Designing a minibinder for the ubiquitin-like domain of BilA

A surface made of arginines, alanines and a stretch of exposed backbone poses an awkward chemical problem. The charged side chains are long and mobile, the nonpolar ones offer little area to bury, and every polar group a binder covers must give up some of its bonds to water. The site considered here is such a surface, on the ubiquitin-like BIL-type domain of BilA, a bacterial ISG15-like protein from Collimonas sp.

The target sequence is: IRATVHYLDKTETRDFAPGARIRAVKAHAVDVFHIPPKDAGEHVLQLCNSLERPASDTPLHTLADHNTCAVCFDLVPEKRIEG

The starting design, a helical minibinder of 72 residues, is: MSKAEVRAEFDRRFRAFEAAYRRHGRDASRFSAGEMAEMRALAEWGVRNEHLFTDRQEIEFNAMYGDYRASQ

This is the structural model for those sequences.
Amino acid sequence: IRATVHYLDKTETRDFAPGARIRAVKAHAVDVFHIPPKDAGEHVLQLCNSLERPASDTPLHTLADHNTCAVCFDLVPEKRIEG
Amino acid sequence: MSKAEVRAEFDRRFRAFEAAYRRHGRDASRFSAGEMAEMRALAEWGVRNEHLFTDRQEIEFNAMYGDYRASQ
Repeated sequence: IRATVHYLDKTETRDFAPGARIRAVKAHAVDVFHIPPKDAGEHVLQLCNSLERPASDTPLHTLADHNTCAVCFDLVPEKRIEG
Repeated sequence: MSKAEVRAEFDRRFRAFEAAYRRHGRDASRFSAGEMAEMRALAEWGVRNEHLFTDRQEIEFNAMYGDYRASQ
């Protein structure tokens, strides 16, 4: 499954295994965008063009487009002052 | 294999992968043919067994899996 994550002006696209869940995508995004571990817990993945924030144990295959096997996220602060 | 055996096997194989990564400056494109074959074998085995991994192991596995896919 190919997941795209947008963070600020940056974009990361990466393949994840068929059984991957949200927590794996967030862990990768935090690492690749160099988010300090202290701040990582203050961010959540949100579906692109949506307000939906799937739980960390949600399988990507339940969210991905069945035709493209792709899914898009925004990495956003969970605090209401930014959303 | 039992859940406990799968989890122990993953840790053993993943630690070997990490050692190879450190030897090559975290650049899998520099792996020997043997190191790449092991990375592929771990990726294929992990896809079959990912449902038995701990949350930590799932994160570690997918970090390696994504690098493996990018190297193809």

At the start, the binder's third helix runs along target residues R14 to A27, while its second helix meets the target loop at P18 and G19. Each step mutates the parent, meaning the best design so far. Every structure, and every gain, loss or tie, is a computational estimate rather than a measurement.

Step 1 is E58D, in the third helix. The glutamate lies against target R21, hydrogen bonds to its backbone and forms a salt bridge with target R23. The mutation is predicted to improve binding. Aspartate keeps the R21 contacts and gives up the salt bridge, and a little packing nearby is lost, but the backbones of binder E50, F53 and T54 now hydrogen bond to R21. The shorter side chain probably lets the binder settle around this arginine. E58D is carried forward.

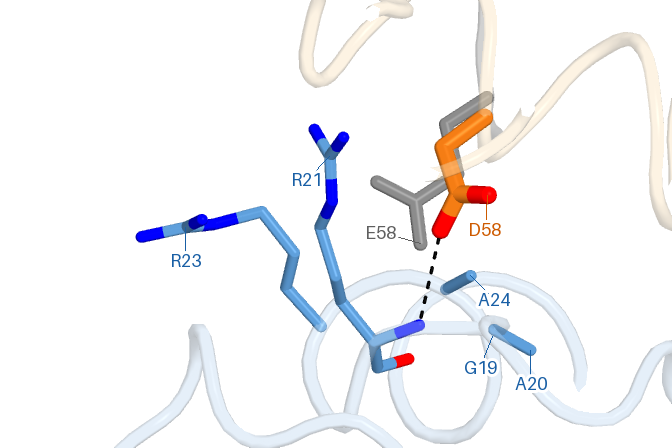
E58D beside target R21 and R23, with the old side chain in gray, the new one in orange and target residues in blue. The close-ups each come from a single predicted structure, whose polar contacts are dashed; the text goes by what most predictions agree on, which may be fewer bonds.

Step 2, A63R, changes a third-helix alanine whose backbone hydrogen bonds to target R14. It is predicted to be tolerated, with no real gain, so the parent stays. Arginine makes the same bond, which needs no particular side chain.

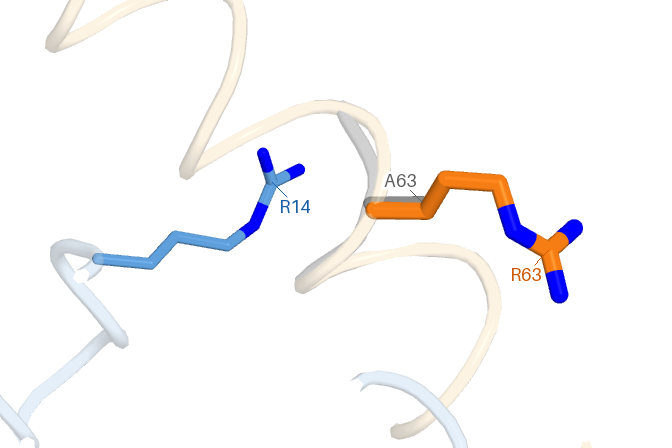
A63R next to target R14.

Step 3 combines A28V/A63R/R69K. Binder A28 sits in a loop without lasting target contact, A63 bonds to target R14 as before, and R69 rests against target D15 in a salt bridge. The modelled interface improves slightly, and all three mutations enter the parent. Lysine still touches D15 but loses the salt bridge, and the other positions gain nothing. The contacts do not explain the small benefit.

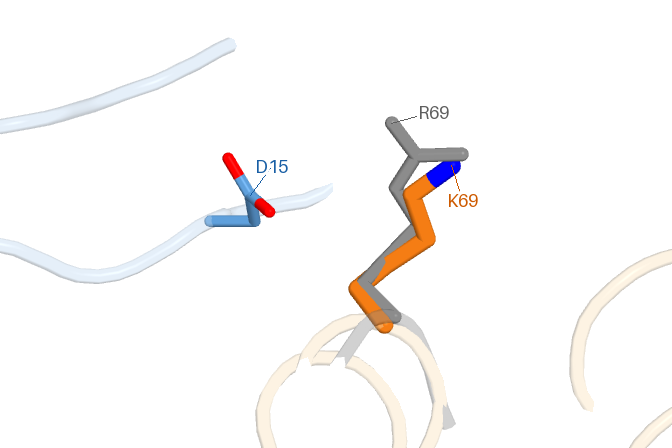
R69K next to target D15.

Step 4 is T54S, in the loop before the third helix, where the threonine's backbone bonds to target R21. Predicted binding is essentially unchanged, and the parent is kept. Serine preserves the bond, suggesting that threonine's methyl group is dispensable. A hydrogen bond also appears between the backbone of binder N62 and target R14.

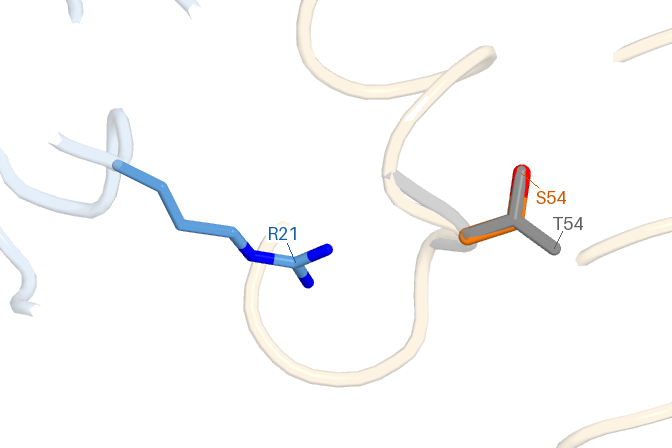
T54S beside target R21.

Step 5 makes F14L/D67I. The binder's F14, in the first helix, has no stable contact with the target, while D67, in the third, forms a salt bridge with target R14. The pair is computed to be favorable and joins the parent. Leucine makes no steady contact either, and isoleucine only grazes R14. The bond from the N62 backbone to R14 appears again, but it brought no benefit in step 4. The cause of the gain is unclear, and neither mutation can claim it alone.

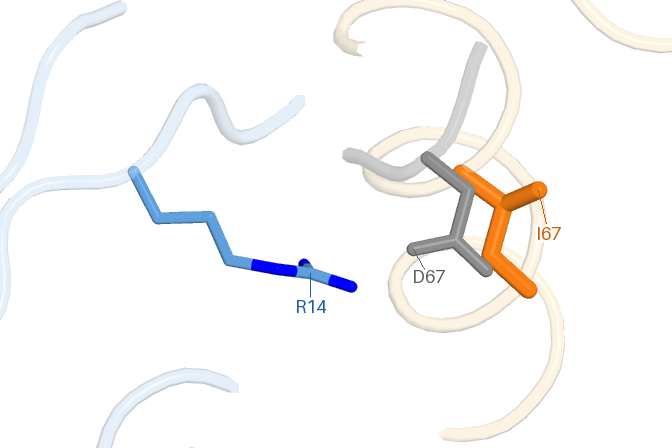
D67I near target R14.

Step 6 introduces F53W/D55W/I67W. In the parent, the F53 backbone bonds to target R21, D55 forms salt bridges with target R21 and R23, and I67 brushes target R14. The modelled interface deteriorates sharply. W55 leans on R23 without pairing its charge, and the backbone bonds from binder positions 50, 53 and 54 to R21 all vanish. New contacts, including a salt bridge from binder D58 to R23, do not compensate. Added bulk and lost charge plausibly dismantle the cradle around R21.

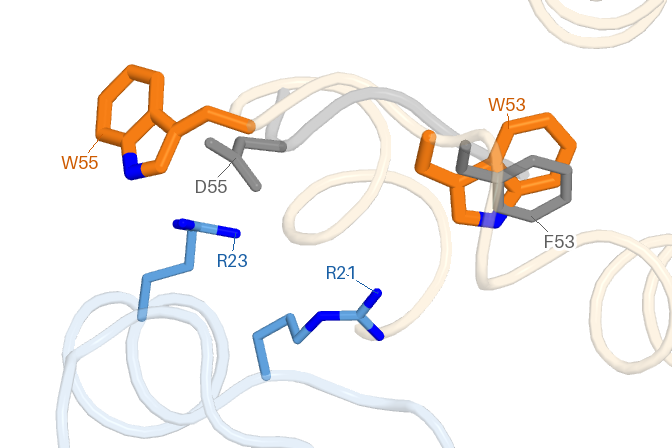
D55W and F53W with target R21 and R23.

Step 7 is E50Y/D55E. Binder E50, in the second helix, hydrogen bonds to the backbone of target G19 and A20 and uses its own backbone to hold R21, while D55 pairs with target R21 and R23. The combination is predicted to be severely damaging, and the binder can no longer be placed reliably. Tyrosine may be unable to reproduce the carboxylate's bonds, or the longer acid at 55 may fit poorly.

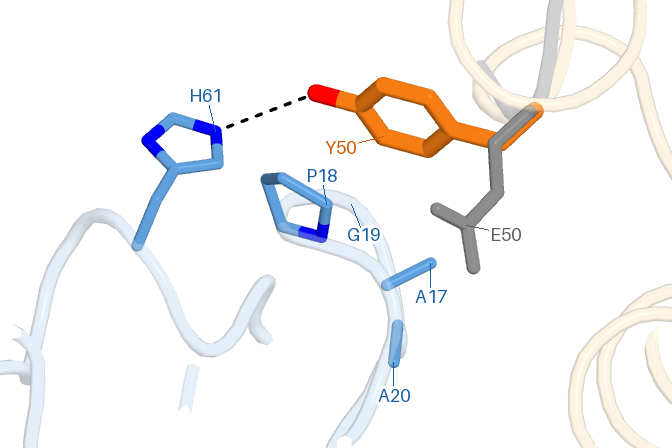
E50Y by the target loop from A17 to A20, with target H61 also drawn.

Step 8, F53M, replaces the loop phenylalanine whose backbone bonds to target R21. The change is computed to be neutral and is not adopted. Methionine keeps the bond. As at position 54, the course of the main chain seems to matter more than the exact side chain, although step 6 leaves tryptophan in doubt.

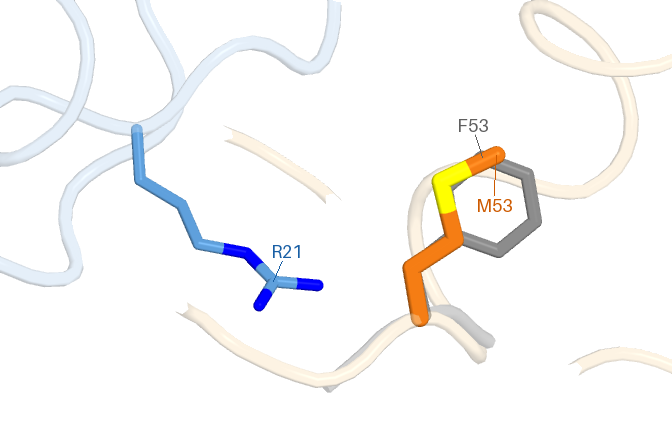
F53M beside target R21.

Step 9 tries N62W in the middle of the third helix. The asparagine nestles against target F16 and A20, hydrogen bonds to the backbone of A17 and reaches R14 through its own backbone. Tryptophan is predicted to weaken binding greatly, leaving no trustworthy bound arrangement. A small amide can satisfy a peptide group at close quarters, where an indole ring probably has neither the room nor the geometry.

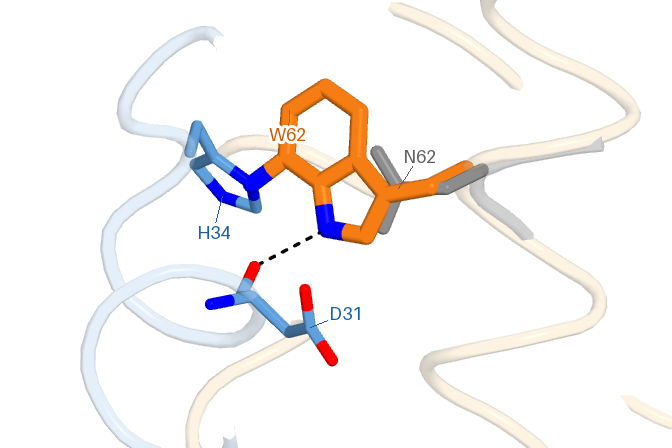
N62W with target D31 and H34, the parent overlaid on the variant's pose.

Step 10 is E50L/K69Y. Binder E50 holds the target loop at G19, A20 and R21, and K69 touches target D15. The result is computed to be strongly unfavorable. The binder adopts a different position, with L50 against target R80 and Y69 among target D39, E42, H43 and P77. Leucine's side chain cannot hydrogen bond, which may release the original site, though tyrosine could also contribute to the move. New contacts need not mean a better interface.

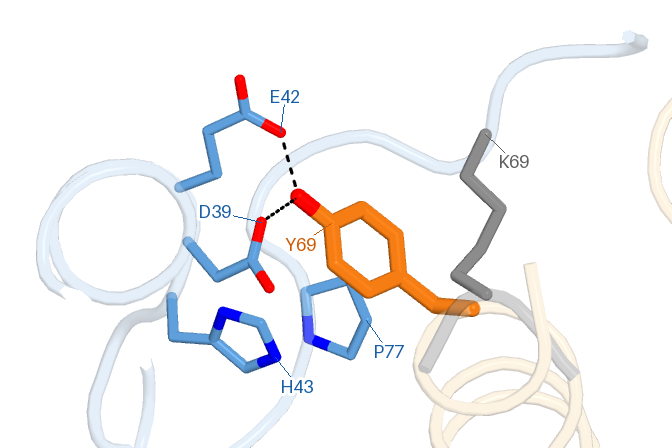
K69Y with target D39, E42, H43 and P77, the parent overlaid on the variant's pose.

Step 11, I59D, changes a third-helix isoleucine that covers A24 and A27 on the target's helix. It is predicted to impair binding severely, and the model finds no convincing placement. Although target arginines are close, this position faces methyl groups, where a carboxylate would probably shed water without gaining a partner.

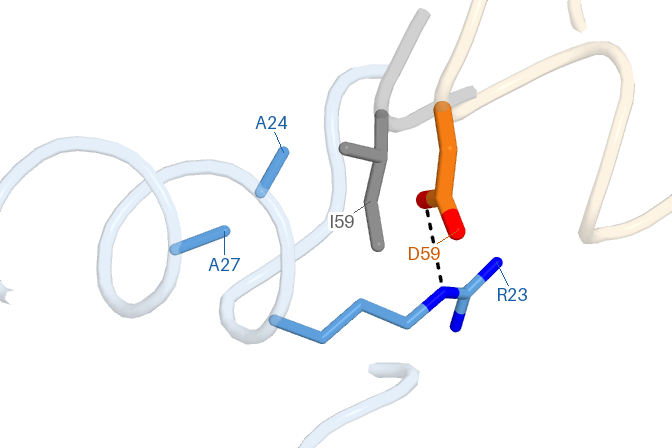
I59D with target R23, A24 and A27.

Step 12 makes I59Y/Y65H. Binder I59 covers those same alanines, and Y65 lies across target D15, F16 and A17. The pair is predicted to be highly damaging, and the binding geometry becomes uncertain. Tyrosine may be too large for the alanine patch, and histidine may cover the strand less well, but the two effects cannot be separated.

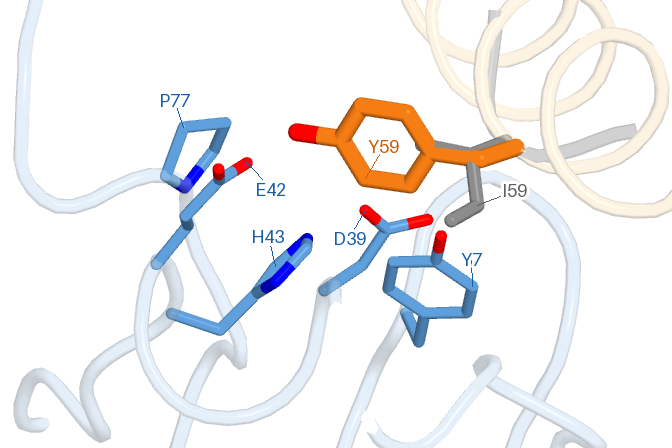
I59Y with target Y7, D39, E42, H43 and P77, the parent overlaid on the variant's pose.

Step 13 is V47E/D58E. The valine, in the second helix, touches target P18, and the aspartate bonds to the backbone of target R21. Here the modelled interface deteriorates greatly. E47 still touches P18 and E58 regains its salt bridge with target R23, but the backbones of binder E50, F53 and T54 let go of R21. This mirrors step 1 and supports the case for the shorter acid, though V47E may share the blame.

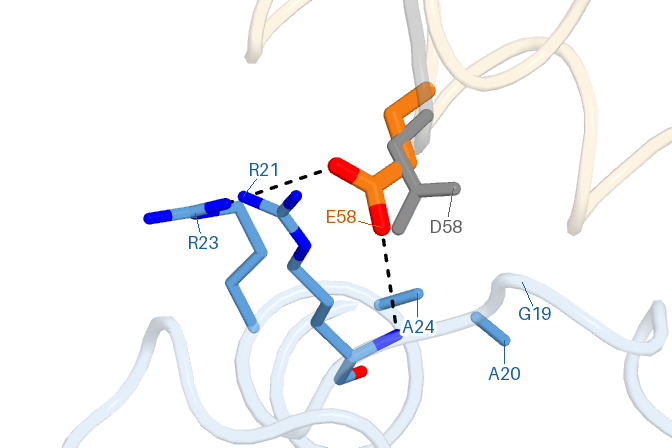
D58E with target G19, A20, R21, R23 and A24.

Step 14 combines T54S/D58E/N62E. Binder T54 and D58 both engage target R21, while N62 contacts target R14, F16, A17 and A20. A large weakening of binding is predicted. E58 forms a salt bridge with R21, and E62 forms one with R14 and packs more widely. Yet the backbone cradle around R21 is lost again, along with the bond from binder E50 to target G19. The longer side chains seem to gain charge pairs at the expense of close fit.

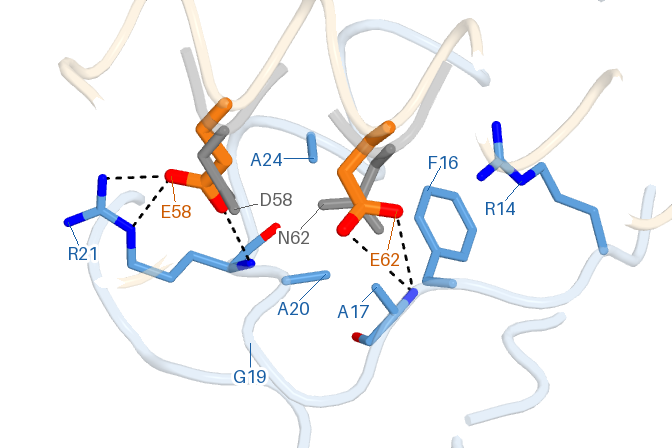
N62E and D58E with target residues including R14, F16, A17 and R21.

Step 15 brings in V47Y/I59W, where the parent touches target P18 with its valine and target A24 and A27 with its isoleucine. This is computed to be very unfavorable, with no dependable docking position. Large rings may prop the binder away from the surface, keeping its polar groups from their partners.

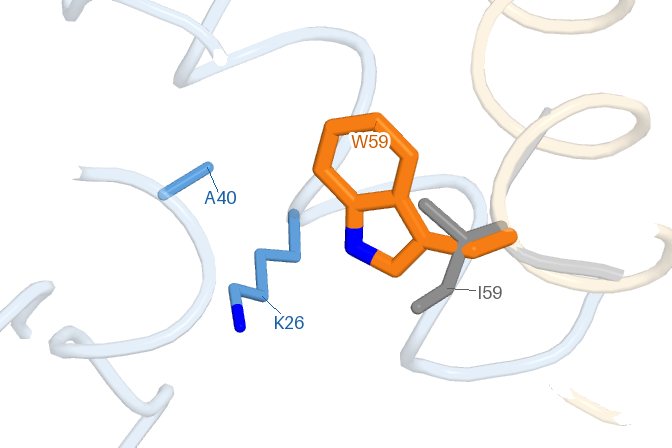
I59W with target K26 and A40, the parent overlaid on the variant's pose.

Step 16 is R63E/G66Q, both in the third helix. The R63 backbone bonds to target R14, and G66 only skims target R14 and D15. The pair is predicted to impair binding, and the parent stands. E63 trades the backbone bond for a salt bridge with R14, and Q66 hydrogen bonds to the same arginine. Meanwhile binder N62 loses touch with target A20, and K69 with target D15. Engaging R14 this way may shift the helix off its other contacts.

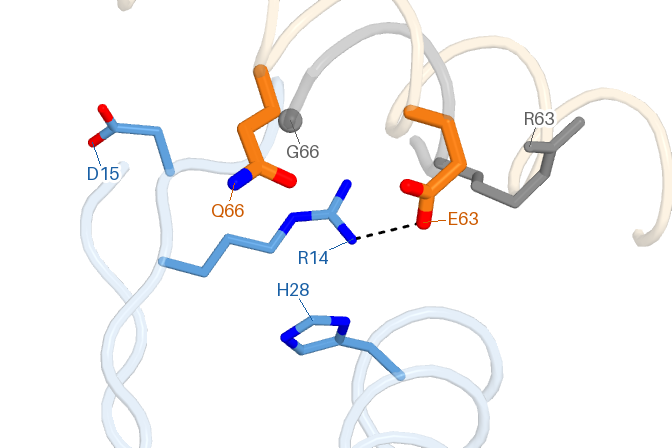
G66Q and R63E with target R14, D15 and H28.

The best design overall is the parent formed at step 5, carrying F14L/A28V/E58D/A63R/D67I/R69K. It is predicted to bind far better than the start, and its interface is modelled with confidence.

Its sequence is: MSKAEVRAEFDRRLRAFEAAYRRHGRDVSRFSAGEMAEMRALAEWGVRNEHLFTDRQDIEFNRMYGIYKASQ

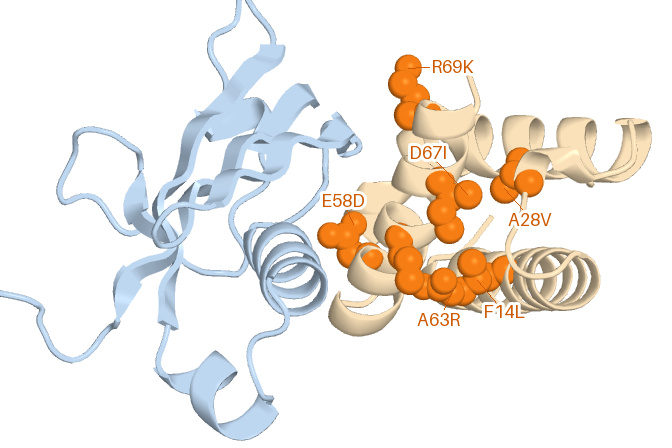
The final complex, with the target in pale blue, the binder in pale orange and side chains that differ from the start as orange spheres.

The predictions favor a binder that fits closely around target R21 and the loop before it. That means a short aspartate at binder position 58, a glutamate at 50 to bond with the target's backbone, and an aspartate at 55 to pair with target R21 and R23. Binder positions 53 and 54 contribute through their backbones and tolerate methionine and serine, respectively. Position 62 suits a compact asparagine that bonds to the backbone of target A17.

Around this polar center, the favored packing comes from binder V47 on target P18, I59 on target A24 and A27, F61 on target A17, and Y65 along target D15 to A17. The models argue against an acid at 59 and tryptophan at 62 and, less directly because the mutations came in combinations, against large aromatic rings at 47, 50, 55 and 59. They also discourage adding salt bridges at the cost of the snug packing and backbone hydrogen bonds that appear to hold this interface together.